The target is an acyl-CoA thioesterase from Opitutae, and the binder is a minibinder of 67 residues.

Target sequence: MISSATSIEVRYAETDMMGIVHHASYLPWLEIARGNLLKERGISYAKLEESGILLPVVEIKMNYRRPATYDDVVTINSLIKERPFAKIRVDYELLKEDQSIASGYSIHAFMNRLGQPIKAPKFLTDKLAKEFE

Starting binder sequence: MSVSIRFEVVLEVKGKPTIFYGFVNSYKEADLIAFVKEKLKDEPPPKDGNESLIIRNLDADKILGLQ

Predicted structure:
């Protein structure tokens, strides 16, 4: 099981006039957390794309339970529970002061530059496999 | 690159009808995020719980190749 933690300080631009974070503002946070989870395992998202491996979205879901506000620190715990094959799923739990405020997941496929589906590249699955043993 | 991938964007709020915000034709996550930001800019931000935002690829079987 693969996990990472990323902390984000809420920016004013991410909030409405009352300082409450918009629905959409959470999505870049998931991207950051997913990037860090992979980077910690030696997998650069940018290098994947430079090598011609694209990761189109299959699905993203956010469940919003409590607000985040300007100047909050939000910790995103990200988790890969299953070995990637045709897709990679990351689960997210978002915390403010150790209380869960949101959760969700992202599912990405693997695709070449011609738009054709491919399986998860072997180097990616090999790097992640160590954590499922 | 000629990949056409359609996404739907949906907001579910418990006790209210589901809101459908339309389609996005792109494989790029940044375009999905920009679409969500623009379409939901006038929605009240989530503060009382029980809301779900769903971005769903309508061409998932095609891009997965095995599903």
């Amino acid at each position: 099981m693969i996990s990472s933690a990323t902390s984000i300080e809420v920016r004013y631009a991410e909030t409405d006039m009352m300082g409450i974070v918009h629905h959409a503002s959470y999505l870049p946070w998931l991207e950051i957390a997913r990037g860090n989870l992979l980077k910690e395992r030696g997998i650069s998202y940018a290098k994947l794309e430079e090598s011609g491996i694209l990761l189109p979205v299959v699905e993203i879901k956010m469940n919003y339970r409590r607000p985040a506000t300007y100047d909050d620190v939000v910790t995103i715990n990200s988790l890969i529970k299953e070995r990637p094959f045709a897709k990679i799923r990351v689960d997210y739990e978002l915390l403010k002061e150790d209380q869960s405020i949101a959760s969700g997941y992202s599912i990405h496929a693997f695709m070449n530059r011609l738009g054709q589906p491919i399986k998860a590249p072997k180097f990616l699955t090999d790097k992640l496999a160590k954590e499922f043993e | 690159m000629s990949v056409s991938i359609r996404f739907e964007v949906v907001l579910e709020v418990k006790g209210k009808p589901t809101i459908f915000y339309g389609f996005v034709n792109s494989y790029k996550e940044a375009d999905l995020i920009a679409f969500v930001k623009e379409k939901l800019k006038d929605e009240p931000p989530p503060k009382d719980g029980n809301e779900s935002l769903i971005i769903r690829n309508l061409d998932a079987d095609k891009i997965l190749g095995l599903q």

Every structure and every verdict on binding here is computed, a judgement of how good the interface looks, and nothing has been tested in the lab.

The first mutant carries L32F, V36W and E43D. Leu32 and Val36 sit on the binder's first helix, where Leu32 packs against the target's Val57, and Val36 against the target's Ala24 and Leu27. Glu43, in the loop beyond, only grazes the target's His23. Predicted binding is far weaker, so the starting design remains the baseline. Phe32 now has only a faint contact with Leu27, and Trp36 with Ala24, while Asp43 grazes His22. The bulky aromatic rings are probably too large for the space the smaller side chains filled, though the three substitutions can't be separated.

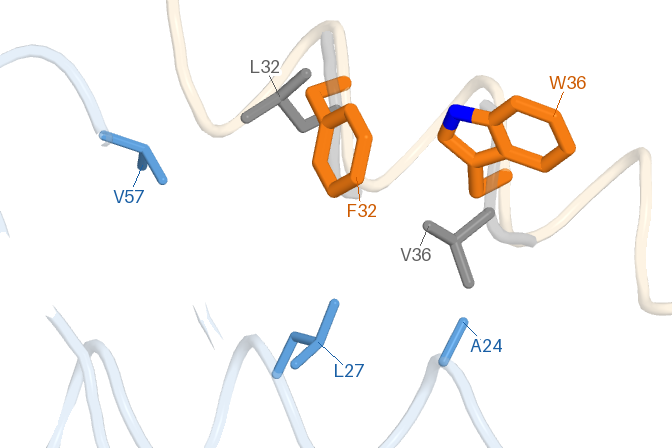
V36W and L32F in close-up, with the old side chains gray, the new ones orange, and the target's Ala24, Leu27 and Val57 blue. Throughout, dashed lines are the polar contacts of just the one model drawn; only those that persist from model to model count as bonds in the text.

The next mutant combines L11I, E29N and V36P. Leu11, on the first strand, packs against the target's His23. Glu29, on the helix, forms a salt bridge with the target's Arg34, hydrogen-bonds to His108 and packs against Val57. Val36 is the helix residue already seen beside Ala24 and Leu27. This mutant is predicted to bind more weakly, and the baseline stands. Asn29 keeps only loose contacts with Glu31, Arg34 and Tyr45, Ile11 just grazes His23, and Pro36 holds on to Leu27 alone. A likely contributor is charge: asparagine has none to pair with Arg34.

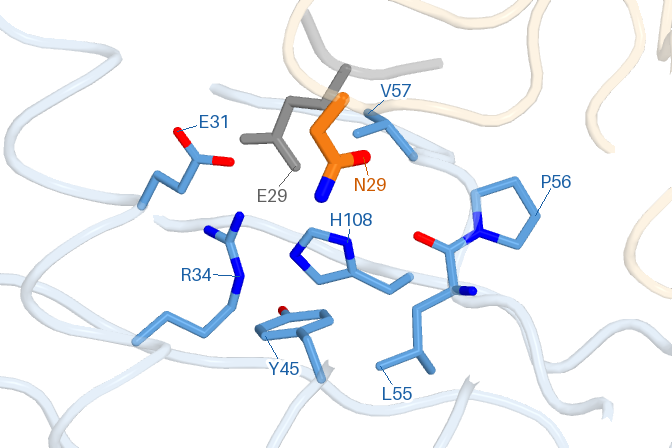
E29N, shown with the target's Glu31, Arg34, Tyr45, Leu55, Pro56, Val57 and His108.

E43R, S52Y and I55D come next. Ser52 and Ile55 lie on the binder strand that pairs with the target's edge. Ser52 hydrogen-bonds to the target's Asn63, while Ile55 packs against Ile60 and pairs with it backbone to backbone. Glu43 is still the loop residue grazing His23. The substitutions are predicted to weaken binding greatly, and none is kept. Tyr52 packs on Tyr64 instead, and Arg43 makes only glancing contacts with His22 and His23. Asp55 loses both links to Ile60 and merely brushes Val58 and Glu59. A negative charge probably suits this greasy spot badly, especially close to another acid.

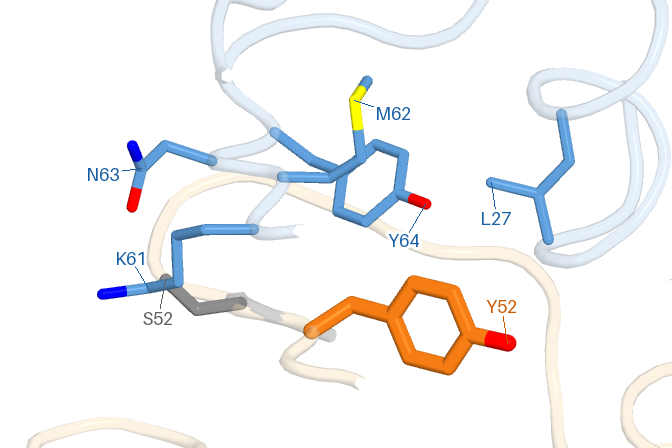
S52Y, shown with the target's Leu27, Lys61, Met62, Asn63 and Tyr64.

Position 55 changes again in a mutant with Y27Q, E29R and I55M. In the baseline, Tyr27 packs on the target's Leu54 and Met111, Glu29 holds Arg34, and Ile55 covers Ile60. Predicted binding is about the same, so the baseline is unchanged. Gln27 has no steady contact, but Arg29 forms new salt bridges with Glu31 and Glu49. Met55 keeps the backbone pairing with Ile60 and packs on both Ile60 and Leu27. Methionine, uncharged and oily like isoleucine, seems an acceptable stand-in here.

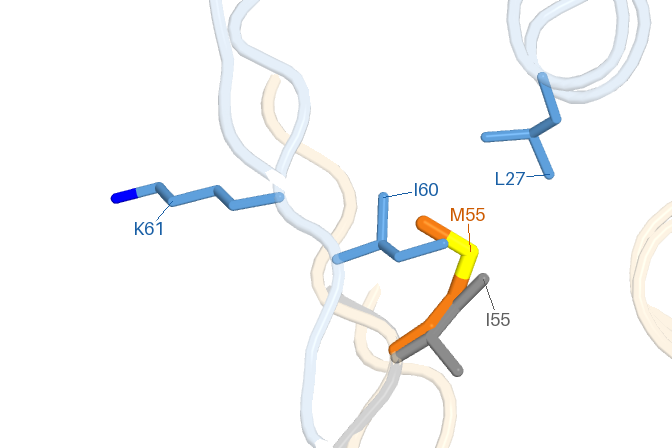
I55M, shown with the target's Leu27, Ile60 and Lys61.

Another mutant pairs G49N with I55E. Gly49, in the loop before the strand, lightly touches the target's Tyr64 and Arg65, and Ile55 has its usual place against Ile60. Binding is predicted to be much weaker, and the baseline stays put. The binder settles in a shifted position, in which neither Asn49 nor Glu55 makes steady contact with the target. As with aspartate, a charged side chain is probably a poor replacement for an oily one facing Ile60, although G49N may share the blame.

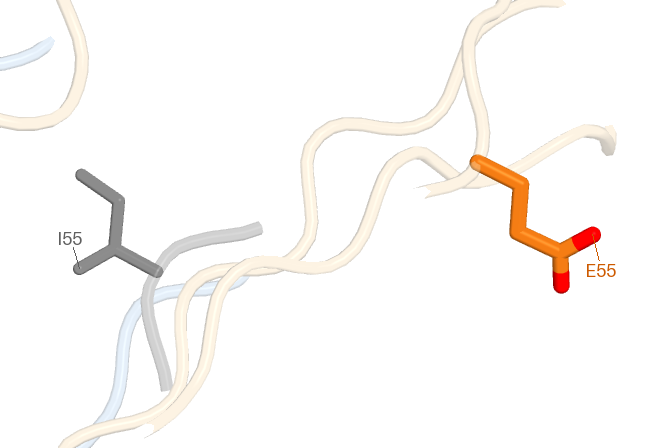
I55E, with the old binder laid onto the new pose; no target residue is close enough to be drawn.

I63L and L66M fall in the binder's C-terminal loop. Ile63 packs against the target's Pro56 and Ala109, while Leu66 has no steady contact. The pair leaves predicted binding essentially level, and neither substitution is adopted. Leu63 keeps both of the old contacts and adds Met111, and Met66 still touches nothing steadily. Leucine and isoleucine are alike in size and oiliness, which probably explains the small effect.

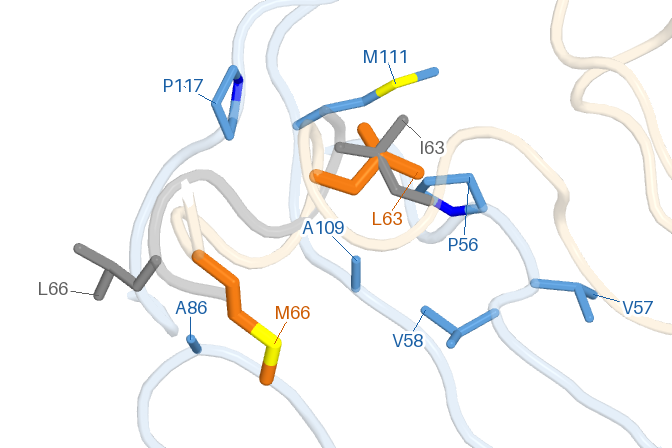
I63L and L66M, shown with the target's Pro56, Val57, Val58, Ala86, Ala109, Met111 and Pro117.

V3I and L66T are tried together. Val3, near the binder's start, packs against the target's Met111 and Gly115; Leu66 is still free of steady contacts. Predicted binding hardly moves, and the baseline holds. Ile3 rests on the same two target residues, and Thr66 remains without a partner. The extra carbon on isoleucine appears to be tolerated without adding much.

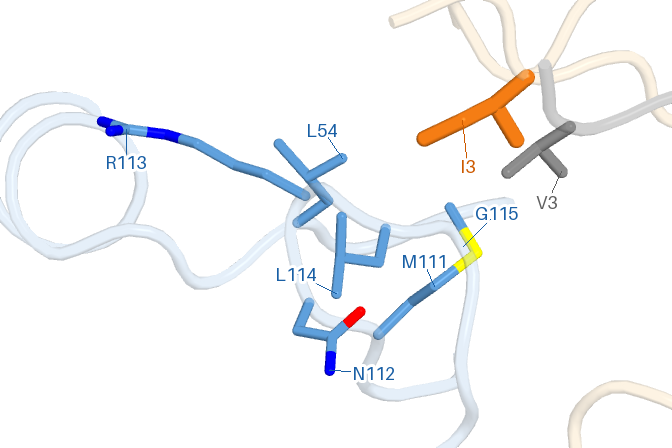
V3I, shown with the target's Leu54, Met111, Asn112, Arg113, Leu114 and Gly115.

The following mutant has L40Y, P44T and I55K. Leu40, on the helix, packs on the target's His23, which Pro44 only grazes, and Ile55 again sits against Ile60. The combination is predicted to impair binding severely, and the baseline is retained. Tyr40 and Thr44 keep their old contacts with His23, but the binder shifts, and Lys55 packs on Glu59 instead of Ile60, losing the backbone pairing. Even with an oppositely charged neighbour, a charged side chain seems a poor trade for oily packing.

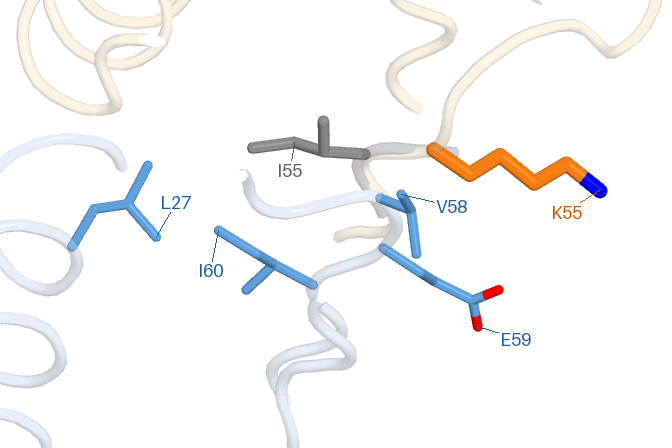
I55K, shown with the target's Leu27, Val58, Glu59 and Ile60.

P45H and L64E arrive as a pair. Pro45, in the loop after the helix, packs on the target's Asp16 and Ile20. Leu64, near the C-terminus, packs on Val58, Lys87 and Ala109. Predicted binding is stronger, and both substitutions pass into the new baseline. His45 keeps its two contacts and adds Val21 and His22. Glu64 still packs on Val58 and Lys87, and now forms a salt bridge with that lysine. Pairing opposite charges is a plausible source of the gain, but this mutant alone can't divide the credit.

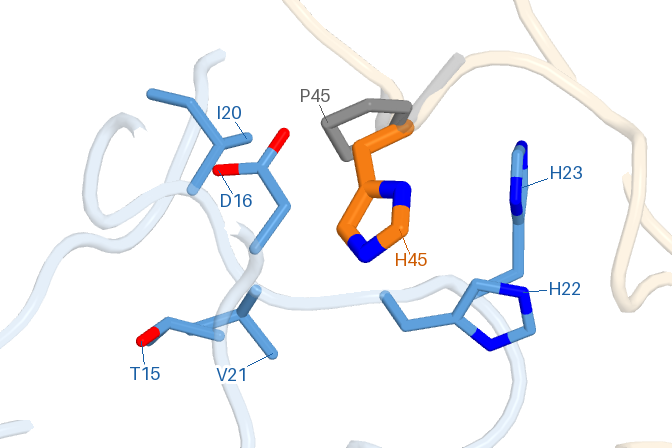
P45H, shown with the target's Thr15, Asp16, Ile20, Val21, His22 and His23.

From this baseline, P46G and D48F alter the same loop. Pro46 packs on the target's His22, His23 and Tyr64, while Asp48 barely meets Arg65. Binding is predicted to be about as tight as before, so the baseline keeps Pro46 and Asp48. Gly46 has only faint contacts with Ile20, His23 and Pro67, and Phe48 has none that are steady. Neighbouring His45 gains a hydrogen bond to Asp16, which may offset some of the lost packing.

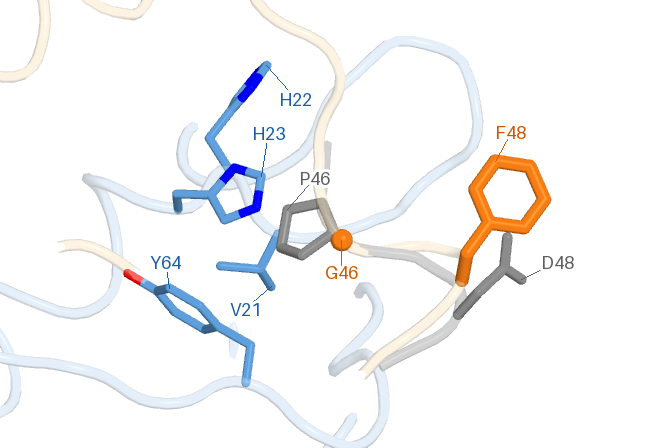
P46G and D48F, shown with the target's Val21, His22, His23 and Tyr64.

F7Y and L66Q are next. Phe7, on the first strand, just touches the target's Val57. In the current baseline Leu66 does have partners, packing on the target's Ala86, Ile118 and Lys119. Predicted binding is nearly unchanged, and neither substitution is carried forward. Tyr7 keeps the same light touch, while Gln66 loses all its steady contacts. The oily contacts at position 66 therefore seem to count for little in the prediction.

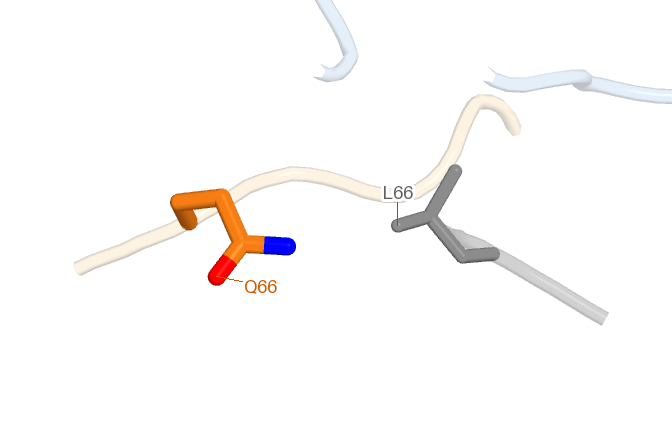
L66Q, with the old binder laid onto the new pose; no target residue is close enough to be drawn.

Now H45P, I63L and G65E are combined. His45 packs on the target's Asp16, Ile20, Val21 and His22, Ile63 on Pro56 and Ala109, and Gly65 grazes Pro117. Predicted binding falls a long way, and the baseline remains. Pro45 retains Asp16 and Ile20 but gives up the other two. Leu63 matches isoleucine's contacts, and Glu65 still only grazes Pro117. These modest changes don't explain so large a drop.

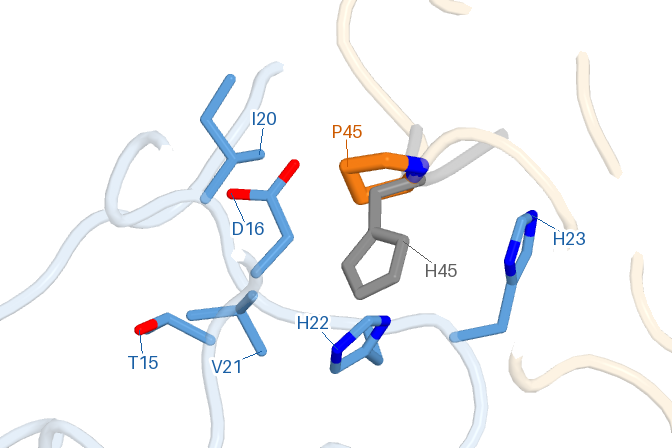
H45P, shown with the target's Thr15, Asp16, Ile20, Val21, His22 and His23.

A mutant with H45Y, P46N and L53W touches both loop and strand. His45 and Pro46 have the contacts already described, and Leu53 packs on the target's Tyr64 while pairing with Met62 through the backbone. The mutant is predicted to bind more weakly, leaving the baseline in place. Trp53 gathers many contacts, packing on His23, Leu27, Ile60, Lys61, Met62 and Tyr64, with hydrogen bonds to Tyr64 and to the backbone of His23. Tyr45, however, reaches only Ile20, and Asn46 nothing steadily. The loop's losses may outweigh the strand's gains.

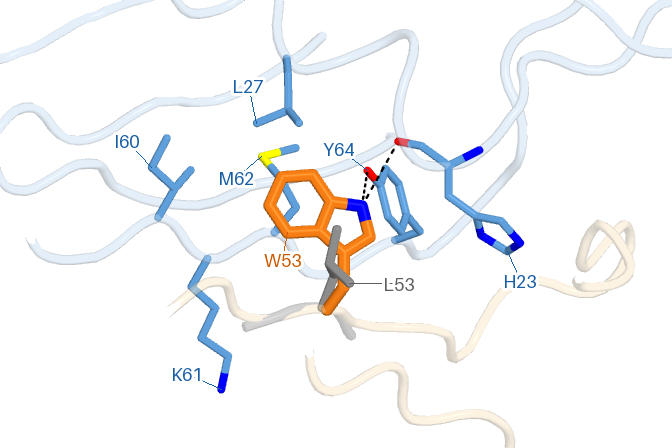
L53W, shown with the target's His23, Leu27, Ile60, Lys61, Met62 and Tyr64.

K62Y and I63V return to the C-terminal loop. Lys62 has a slight contact with the target's Pro117, and Ile63 packs on Pro56 and Ala109. The change in predicted binding is negligible, and the baseline keeps its residues. Tyr62 lightly touches Lys87, and Val63 packs on Ala86 and Pro117 instead. Valine is smaller but still oily, which may be enough at this position.

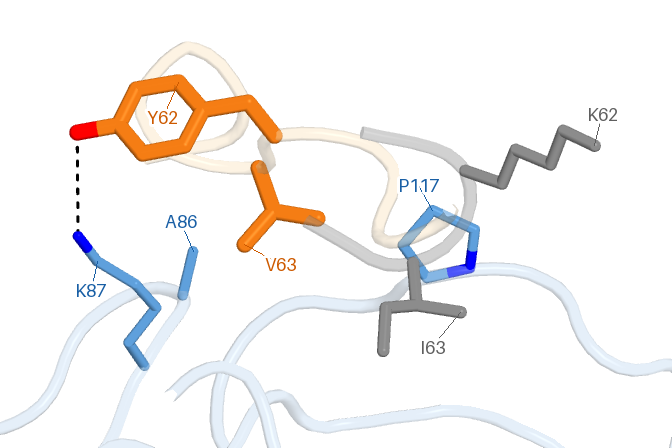
I63V and K62Y, with the old binder laid onto the new pose and the target's Ala86, Lys87 and Pro117 shown.

The next set is F7Y, K37G and H45F. Phe7 grazes the target's Val57, Lys37 on the helix packs against Ala24, and His45 spans Asp16 to His22. The set is predicted to weaken binding, and the baseline is kept. Tyr7 packs on Val57 and hydrogen-bonds to its backbone, while Gly37 barely meets Ala24. Phe45 packs on Ile20, His23, Tyr26, Tyr64, Arg66 and Pro67, but loses Asp16, as tyrosine did there. Giving up that polar neighbour for a large oily ring may be part of the cost.

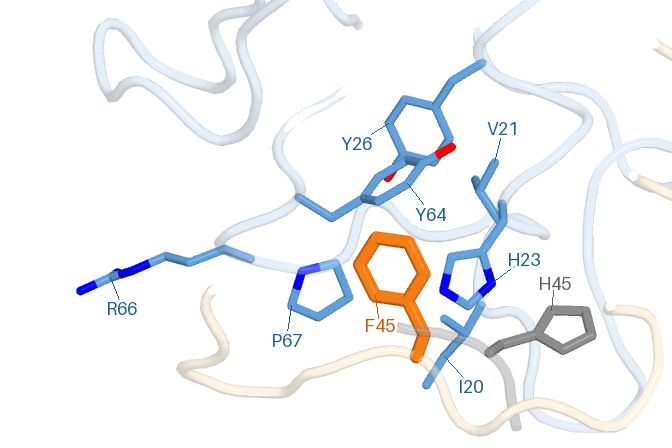
H45F, shown with the target's Ile20, Val21, His23, Tyr26, Tyr64, Arg66 and Pro67.

I5Y, K37R and H45P make up another mutant. Ile5, on the first strand, has no steady contact; Lys37 packs on the target's Ala24, and His45 on Asp16, Ile20, Val21 and His22. Together they are predicted to improve binding, and all three enter the baseline. Tyr5 packs on Pro56, Arg37 only grazes Ala24 and Pro28, and Pro45 restores the starting residue with its contacts to Asp16 and Ile20. An aromatic ring against a proline is a favorable match, so Tyr5 may help, though no mutant isolates it. H45P also appeared in a much weaker mutant, so its company evidently matters.

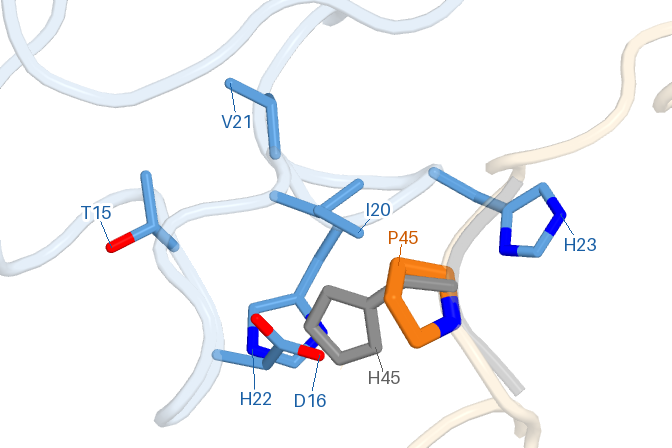
H45P, shown with the target's Thr15, Asp16, Ile20, Val21, His22 and His23.

E51S and L66V are tested on this new baseline. Glu51, on the pairing strand, hydrogen-bonds to the target's His23, packs on Tyr64 and pairs with its backbone. Leu66 packs on Pro117, Ile118 and Lys119. Predicted binding is again about equal, and the baseline is not altered. Ser51 keeps the hydrogen bond and the backbone pairing, but packs on His23 rather than Tyr64. Val66 has no steady contact. Serine is polar too, which may be why it can replace glutamate.

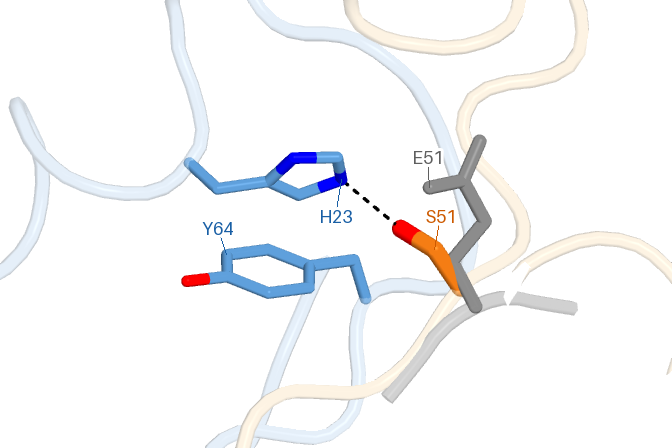
E51S, shown with the target's His23 and Tyr64.

F7Q, L53F and L66E form one more mutant. Phe7 grazes the target's Val57, Leu53 packs on Tyr64 and pairs with Met62, and Leu66 packs on Pro117, Ile118 and Lys119. It is predicted to bind far more weakly, and the baseline survives. Gln7 hydrogen-bonds to the backbone of Val57, Phe53 reproduces leucine's contacts, and Glu66 has no steady partner. Position 66 has lost its contacts before at little cost, so the contacts leave the size of this drop unexplained.

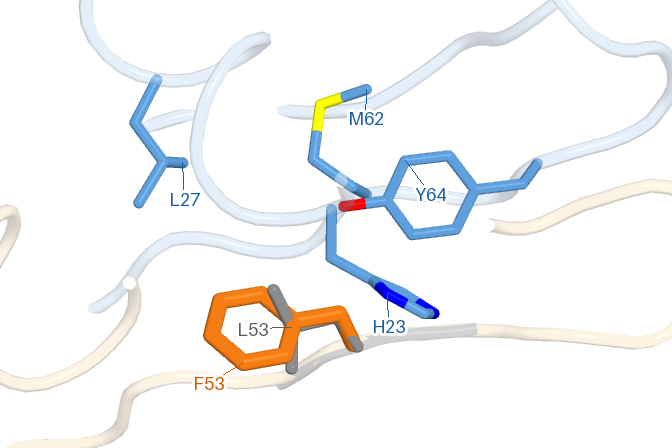
L53F, shown with the target's His23, Leu27, Met62 and Tyr64.

The best design is therefore the last baseline, which differs from the start by I5Y, K37R and L64E and is predicted to bind far more tightly.

Final binder sequence: MSVSYRFEVVLEVKGKPTIFYGFVNSYKEADLIAFVREKLKDEPPPKDGNESLIIRNLDADKIEGLQ

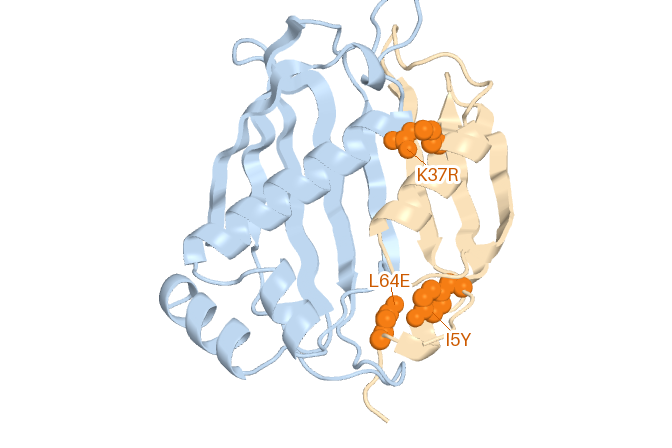
The whole final complex, with the target pale blue, the binder pale orange, and the side chains that differ from the start as orange spheres.

What the predictions favor for this target is, first, a binder strand, residues 50 to 57, that pairs with the target's residues 58 to 64. At its heart, position 55 wants an uncharged, oily side chain against Ile60. Isoleucine serves and methionine appears to be tolerated, while all three mutants with aspartate, glutamate or lysine there fall far behind, each with other substitutions present. Leucine is the safe choice at 53, since the mutants with tryptophan or phenylalanine both do worse, again in mixed company.

On the helix, modest oily residues at 32 and 36 suit Val57, Ala24 and Leu27; tryptophan and proline at 36 both appear in weaker mutants. Position 29 seems to want a charge that finds its opposite, either glutamate with Arg34 or arginine with Glu31 and Glu49. In the loop, proline or histidine at 45 keeps hold of Asp16 and Ile20, whereas large aromatic rings there accompany weaker predictions.

Around the edge, glutamate at 64 to meet Lys87 and tyrosine at 5 to cover Pro56 are promising, though neither was tried alone. Position 63 accepts several oily side chains, and 66 tolerates most replacements, with glutamate the doubtful one. Above all, avoid placing a charge against Ile60, and don't count on extra contacts alone to improve a design.